The target was tRNA adenosine deaminase from Corynebacterium. The site on it was a stretch of loops, with some helix and strand, rich in aspartate and glutamate and dotted with nonpolar side chains.

Target sequence: MWHIPTTVISMNTEEDGLSFAVTATLVEGKWQVREFEDHFSKLSTSINAVRSLRSEGPAFALLCVDDEYFVMVRPTPSRVFLFLSDAPMAVDDDFAAAVMDELDADLPDINPDDLDDIDPWPEGDFDILADLGLSEEVLSVICDDMDLDPSEQLLRIAEELGFDNDLARVVGFD

The starting design, a helical minibinder of 70 residues: MSAAEYARLVEALLRAGSKEAAYRIFSRLTLAEARRLRKLLKEELRRRGASEEERSRYFRYWKYYLRRRR

In silico complex, binder last:
């Protein structure tokens, strides 16, 4: 099987094979990556998945939705930090809309019929993982790279933080 | 599907000219094959030094396919 980058995320050929949901936690200097079940209908699913780990260190979720967009979810005691890779999707996708609503962000003024002709732009907390080494600038560059599909953007984010091999293994690179 | 068949489909995509034409090419394939074709197209665009506008256009063709295949 042919992959890009060095090991391409090998998604299932079934309808759900383009999607994944993982938690990432930093435990004693090592990343732990774990897949969890998410149907991308409620933000509470990923928020609860992260909170249930009861991690003493950094913990967050990475959501790849049909390889059409990604979401990062980082609950903290004070608030939930969120990042959506494709704000225009919110005009036609209920889960993306729910993320925008939680961010208290206005939906783009876009006719859904024009969505196929519009390039994505991200919305949310650009500093969501900055304390861990993913600067706002690097996150922006990754999101602006039209050569990267959402799953590949998440892999690049994982690479910046040092868990790309763990992510690739968990989501099924063969 | 053979490497030669993928190469022919990459050339067809480069000449497609519209999201609807690209859709017809992708939709004849299994999802796994379409993903592979998408990756090969990206590699070819890079080799040809495609402009940012060109890369964005083919990205939109791919997204159109993903949204319509469901």
């Amino acid at each position: 099987m042919w992959h890009i980058p060095t090991t391409v995320i090998s998604m299932n050929t079934e309808e759900d094979g383009l999607s994944f949901a993982v938690t990432a936690t930093l435990v004693e200097g090592k990343w732990q990556v774990r897949e969890f079940e998410d149907h991308f209908s409620k933000l509470s699913t990923s928020i609860n998945a992260v909170r249930s780990l009861r991690s003493e260190g950094p913990a967050f979720a990475l959501l790849c939705v049909d390889d059409e967009y990604f979401v990062m979810v980082r609950p903290t005691p004070s608030r939930v930090f969120l990042f959506l890779s494709d704000a225009p999707m919110a005009v036609d996708d209920d889960f993306a809309a729910a993320v925008m609503d939680e961010l208290d962000a206005d939906l783009p003024d876009i006719n859904p019929d024009d969505l196929d002709d519009i390039d994505p732009w991200p919305e949310g907390d650009f500093d969501i993982l900055a304390d861990l080494g993913l600067s706002e600038e690097v996150l922006s560059v990754i999101c602006d790279d039209m050569d990267l599909d959402p799953s590949e953007q998440l892999l690049r984010i994982a690479e910046e933080l040092g868990f790309d091999n763990d992510l690739a293994r968990v989501v099924g690179f063969d | 599907m053979s490497a030669a068949e993928y190469a022919r489909l990459v050339e067809a995509l480069l000449r497609a000219g519209s999201k609807e034409a690209a859709y017809r090419i992708f939709s004849r394939l299994t999802l796994a094959e379409a993903r592979r074709l998408r990756k090969l197209l990206k590699e070819e665009l890079r080799r040809r030094g495609a402009s940012e506008e060109e890369r964005s256009r083919y990205f939109r063709y791919w997204k159109y396919y993903l949204r319509r295949r469901r």

Every structure and outcome here was computed, and nothing was measured in an assay. Each variant was made from the working design, the best binder up to that point, and its substitutions were kept only if predicted binding improved.

The first variant changed arginine 60 to tryptophan in the binder's fourth helix. The arginine had rested against the target's Asp117 and Ile118 and formed a salt bridge with Asp119. In simulations of the complex, this variant was predicted to bind less favorably than the starting design. No reliable pose emerged, but losing the charge pair was a plausible cause.

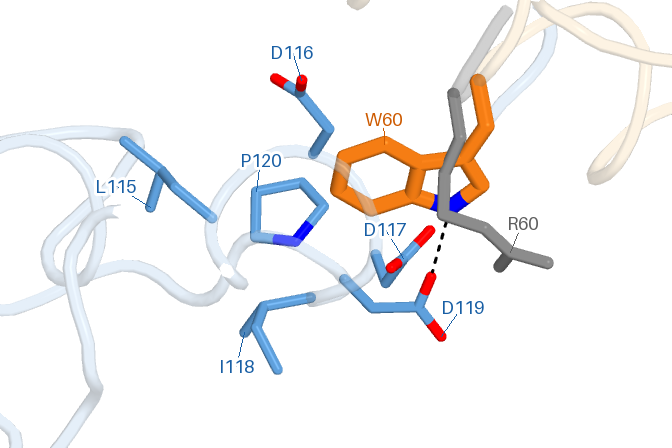
Arginine 60 to tryptophan, with the old side chain in gray, the new one in orange and target residues, including Asp117, Ile118 and Asp119, in blue. The close-ups each come from a single predicted structure, whose polar contacts are dashed; a bond that most other predictions lack is treated as absent in the text.

Next door, phenylalanine 59 to leucine replaced a ring that lay against the target's Pro120 and Met146. The predicted grip was about as tight as before. Leucine kept the Pro120 contact and lost Met146, suggesting that a smaller nonpolar group could suffice. The working design retained phenylalanine.

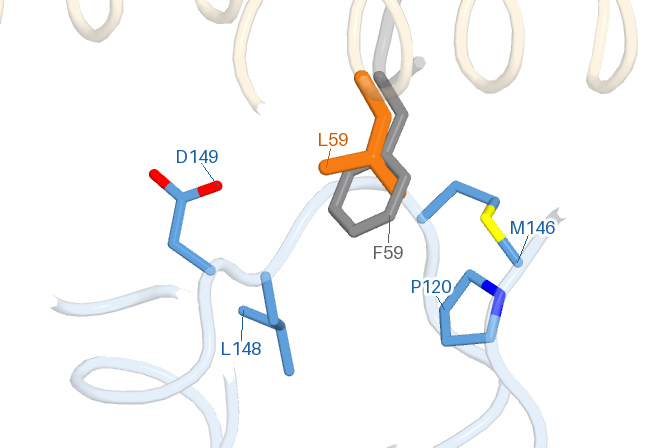
Phenylalanine 59 to leucine, beside target residues Pro120 and Met146.

Lysine 63 to alanine, also in the fourth helix, altered a residue paired with the target's Asp86. The thing to know about this substitution is that it weakened the modelled interaction. The binder's placement was uncertain, though alanine has neither the reach nor the charge to maintain that salt bridge.

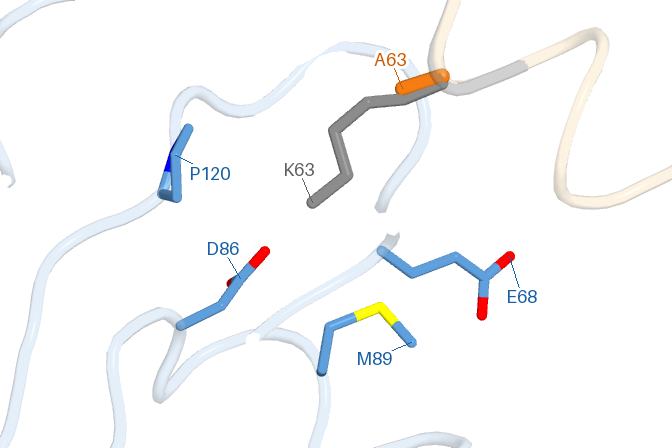
Lysine 63 to alanine, laid onto the earlier design's pose, near target residues Glu68 and Asp86.

Glutamate 52 to arginine and glutamate 54 to threonine came together, early in the fourth helix, where neither glutamate had steady contact with the target. What the pair did, basically, was boost predicted binding greatly, and this became the working design. Arg52 formed a salt bridge with the target's Asp144 and hydrogen bonded to its backbone, while Thr54 found no lasting partner. Both the new link and the removal of negative charge near an acidic surface could have helped; neither substitution was tested alone.

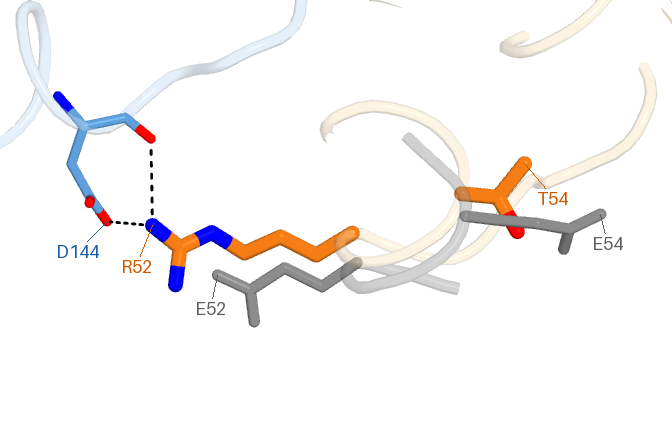
Glutamate 52 to arginine and glutamate 54 to threonine, with the target's Asp144.

Farther along that helix, tryptophan 62 to alanine was paired with leucine 66 to glutamine. The tryptophan had only grazed the target's Asp149, while the leucine lay against its Glu68. Computed affinity turned out far lower. There was no dependable pose to inspect. Losing nonpolar bulk may have hurt the interface or the binder's own packing.

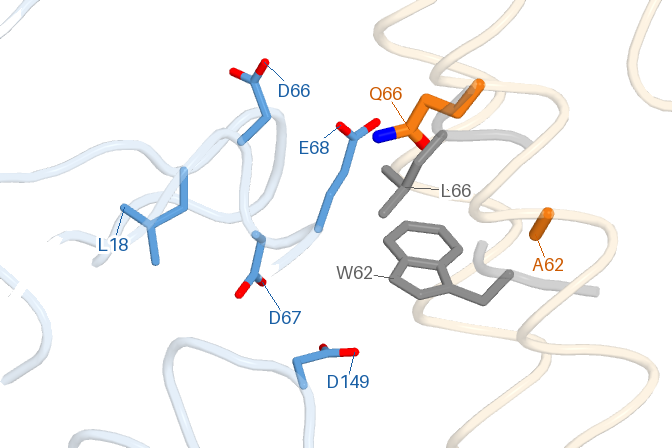
Tryptophan 62 to alanine and leucine 66 to glutamine, near target residues Asp67, Glu68 and Asp149.

Leucine 14 to arginine changed a position in the first helix with no steady target contact. Predicted binding strength seemed level with the working design, so leucine stayed. The arginine found no partner either, which probably explained the indifference. Elsewhere, binder Leu66 met the target's Asp67 and binder Arg67 made a backbone hydrogen bond to Glu68, without evident benefit.

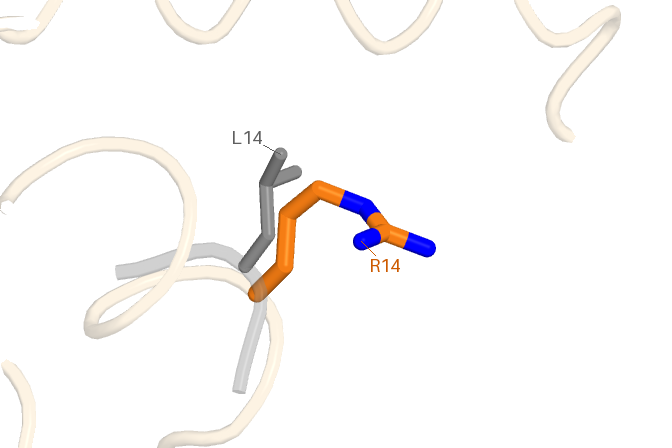
Leucine 14 to arginine, with no target residue close enough to draw.

Arginine 52 to proline and arginine 67 to phenylalanine altered opposite ends of the fourth helix. Arg52 had held the target's Asp144, while Arg67 had formed salt bridges with its Asp92 and Asp116 and leaned on Leu115. The predicted complex was far less favorable than that of the working design. Its geometry was unresolved, but both substitutions removed positive charge, and proline may also have disturbed the helix.

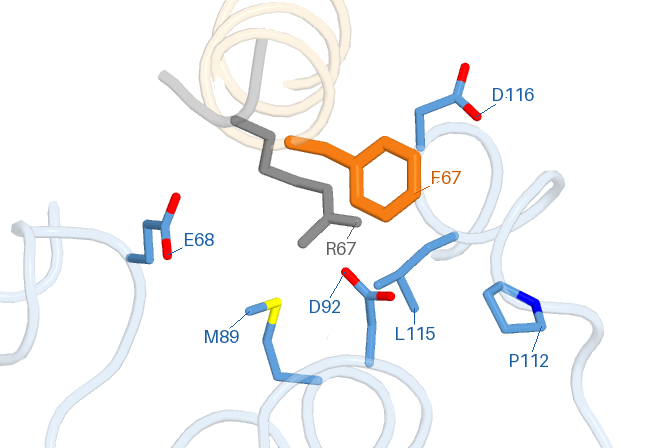
Arginine 67 to phenylalanine, among target residues Asp92, Leu115 and Asp116.

Another variant combined leucine 31 to methionine with arginine 67 to histidine. Leu31, in the third helix, had touched the target's Leu18, and Arg67 had engaged its Asp92, Leu115 and Asp116. The modelled grip was much looser. Met31 lay against the target's Asp16 instead, and His67 hydrogen bonded to Glu68 and Asp92. Contacts gained elsewhere, including a salt bridge from binder Lys19 to Asp116, apparently did not make up for the lost nonpolar contact and arginine salt bridges.

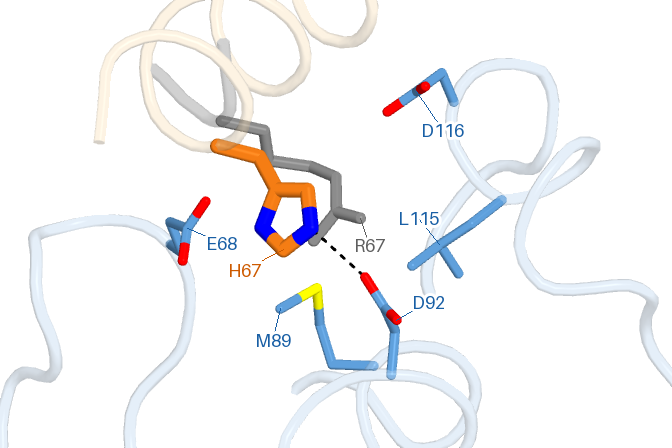
Arginine 67 to histidine, with target residues Glu68, Asp92 and Asp116.

Arginine 35 to aspartate, in the third helix, came with arginine 60 to methionine. Arg35 had rested on the target's Leu18, and Arg60 on its loop from Asp117 to Asp119. Together they sharply weakened the predicted interaction. Asp35 still touched Leu18 but sat near the target's similarly charged Asp67, while Met60 contacted Asp116 and Ile118 with no salt bridge. Repulsion and lost attraction probably both contributed.

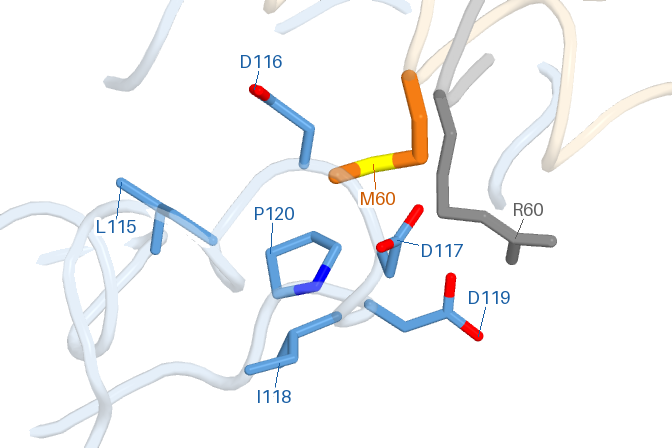
Arginine 60 to methionine, beside target residues Asp116, Ile118 and Asp119.

Leucine 66 to lysine put a positive charge where the binder had pressed against the target's Glu68. What this did was reduce computed binding substantially. The model gave no trustworthy arrangement, so contacts could not explain why, but nearby acids were evidently no guarantee that lysine would fit.

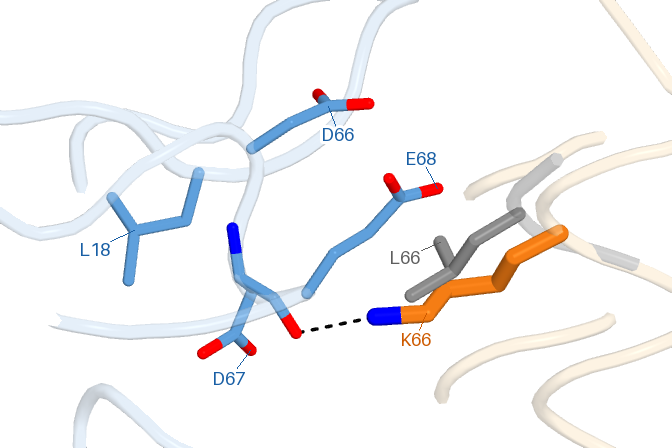
Leucine 66 to lysine, near target residues Asp66, Asp67 and Glu68.

Lysine 42 to asparagine, in the third helix, replaced a residue that formed salt bridges with the target's Asp149 and Glu152. Predicted affinity turned out essentially unchanged, and lysine was retained. Asn42 merely brushed the target's Asp147, and binder Arg52 lost its hydrogen bond to Asp144. However, binder Arg35 gained salt bridges with Asp67 and Asp149, and binder Arg38 bonded to the backbone of Met146, so neighbors may have compensated.

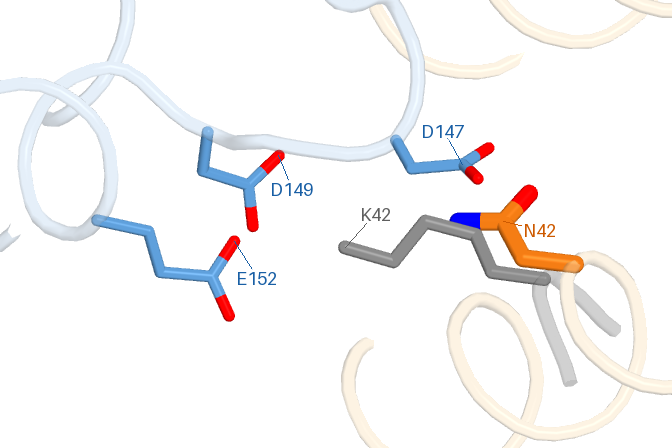
Lysine 42 to asparagine, with target residues Asp147, Asp149 and Glu152.

Leucine 31 to phenylalanine enlarged the side chain that met the target's Leu18. Modelled binding strength seemed far lower than for the working design. The ring settled against the target's Gly17 instead, suggesting that it was too bulky to reproduce the fit between the leucines.

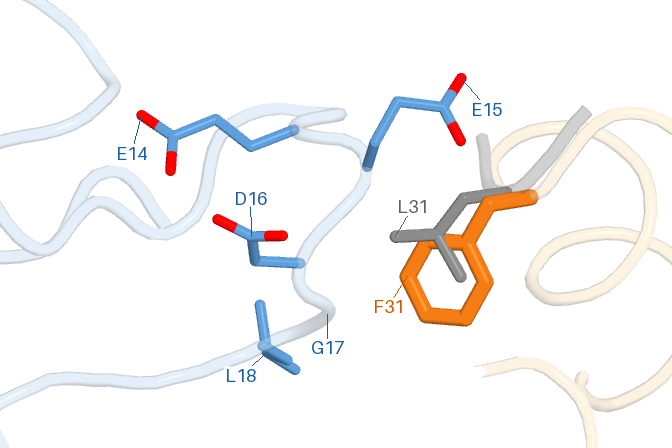
Leucine 31 to phenylalanine, beside target residues Gly17 and Leu18.

Leucine 31 to valine was then joined by arginine 38 to tyrosine, both in the third helix. The old residues had touched the target's Leu18 and paired with its Asp149, respectively. The variant was computed to bind less favorably than the working design. Val31 still reached Leu18, but Tyr38 only skimmed Met146 and Asp149. The missing salt bridge was one possible cause and valine's smaller size another, even though binder Arg35 gained links to the target's Asp67 and Ser151.

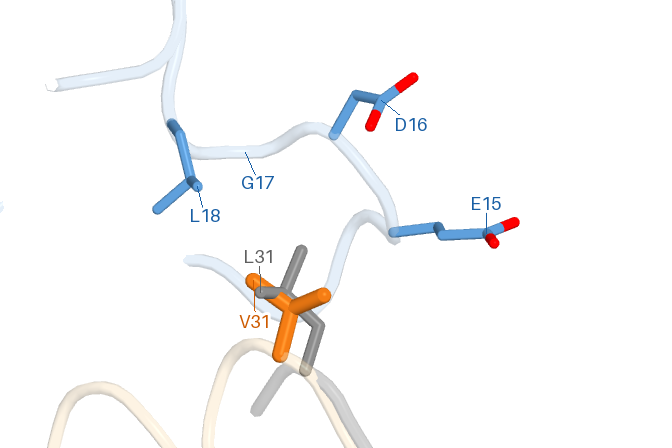
Leucine 31 to valine, beside target residues Gly17 and Leu18.

Leucine 66 to arginine returned to the position lying against the target's Glu68. The expected grip was far looser than before. Arg66 formed a salt bridge with the target's Asp66 and bonded to its backbone, and binder Arg35 paired with Asp67, but binder Leu31 came away from Leu18. Taken with the lysine and glutamine variants, this suggested that leucine's nonpolar fit mattered more here than added polar contacts.

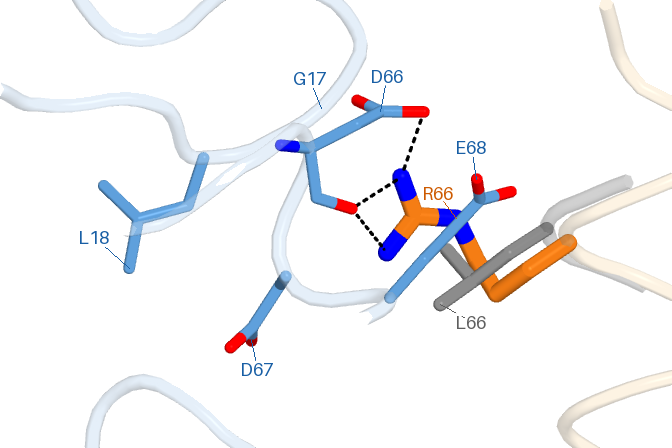
Leucine 66 to arginine, with target residues Leu18, Asp66 and Glu68.

Arginine 38 to lysine and tryptophan 62 to tyrosine changed residues facing the target's Asp149, which the arginine had bridged and the tryptophan had lightly touched. The pair greatly weakened the computed interaction, despite preserving a positive charge and an aromatic ring. No convincing pose was available. Both variants that replaced Trp62 fared badly, hinting at a structural role, but each carried another substitution.

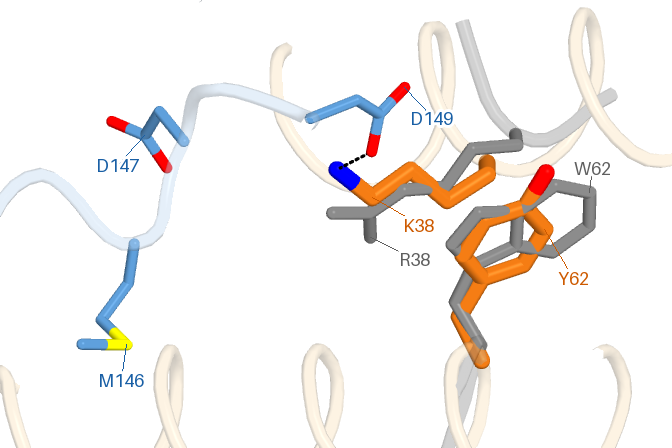
Arginine 38 to lysine and tryptophan 62 to tyrosine, near target residues Met146, Asp147 and Asp149.

Arginine 38 to histidine changed that salt bridge partner of the target's Asp149 on its own. Its effect was to boost predicted binding, and it joined the working design. His38 hydrogen bonded to Asp149, while binder Lys19 and Arg35 gained salt bridges with the target's Asp116 and Asp67, respectively. A compact hydrogen bonding group may have let the binder settle better than the longer side chains tried here.

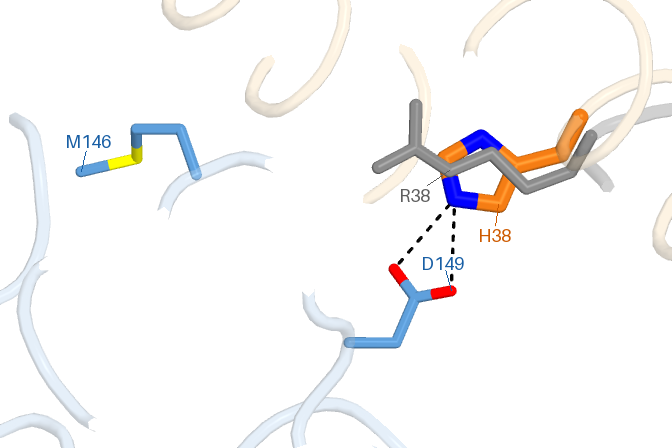
Arginine 38 to histidine, with target residues Met146 and Asp149.

Arginine 60 to tyrosine replaced the side chain that lay along the target's Asp117 and Ile118 and paired with Asp119. Modelled affinity turned out far lower. Tyr60 touched Ile118 and hydrogen bonded to Asp119, but a neutral hydroxyl was probably a poor substitute for the charge. Binder Arg70 gained salt bridges with the target's Asp66 and Glu68, while binder Arg52 lost its bridge to Asp144 and Lys42 its packing against Asp147.

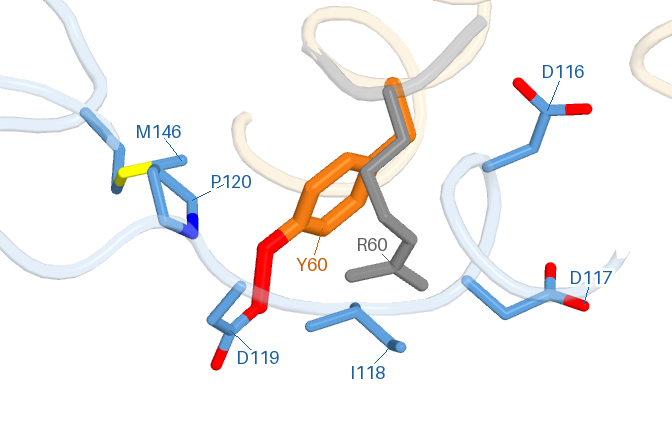
Arginine 60 to tyrosine, beside target residues Asp117, Ile118 and Asp119.

The best design overall carried arginine 38 to histidine, glutamate 52 to arginine and glutamate 54 to threonine. It was predicted to bind far better than the start, with a confidently modelled interface.

Final sequence: MSAAEYARLVEALLRAGSKEAAYRIFSRLTLAEARRLHKLLKEELRRRGASRETRSRYFRYWKYYLRRRR

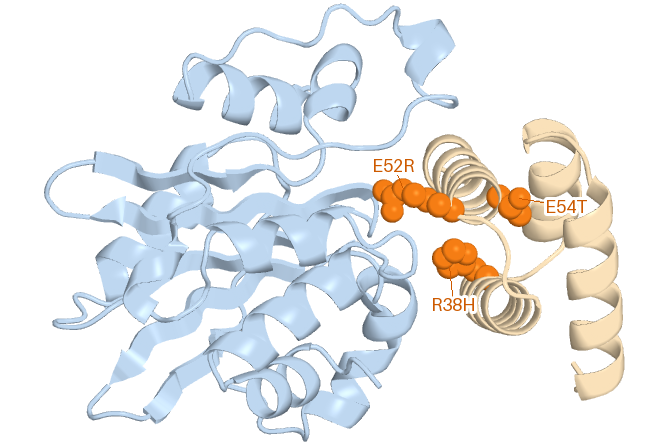
The whole final complex, with the target in pale blue, the binder in pale orange and side chains that differ from the start as orange spheres.

The predictions favored a binder whose third and fourth helices met the target's acids with well-placed positive charges: Arg60 at Asp119, Lys63 at Asp86 and, on evidence from paired substitutions, Arg52 at Asp144, Arg35 at Asp67, and Arg67 at Asp92 and Asp116. Histidine was preferred at binder position 38, facing Asp149. Leucine suited positions 31 and 66, while position 59 tolerated a smaller nonpolar residue and position 42 a neutral polar one.

The same predictions argued against uncharged residues at binder position 60, an aromatic ring at 31 and, less certainly, replacing Trp62 or placing acids near the target's own. Even on this acidic surface, they favored keeping Leu66 over adding another positive charge.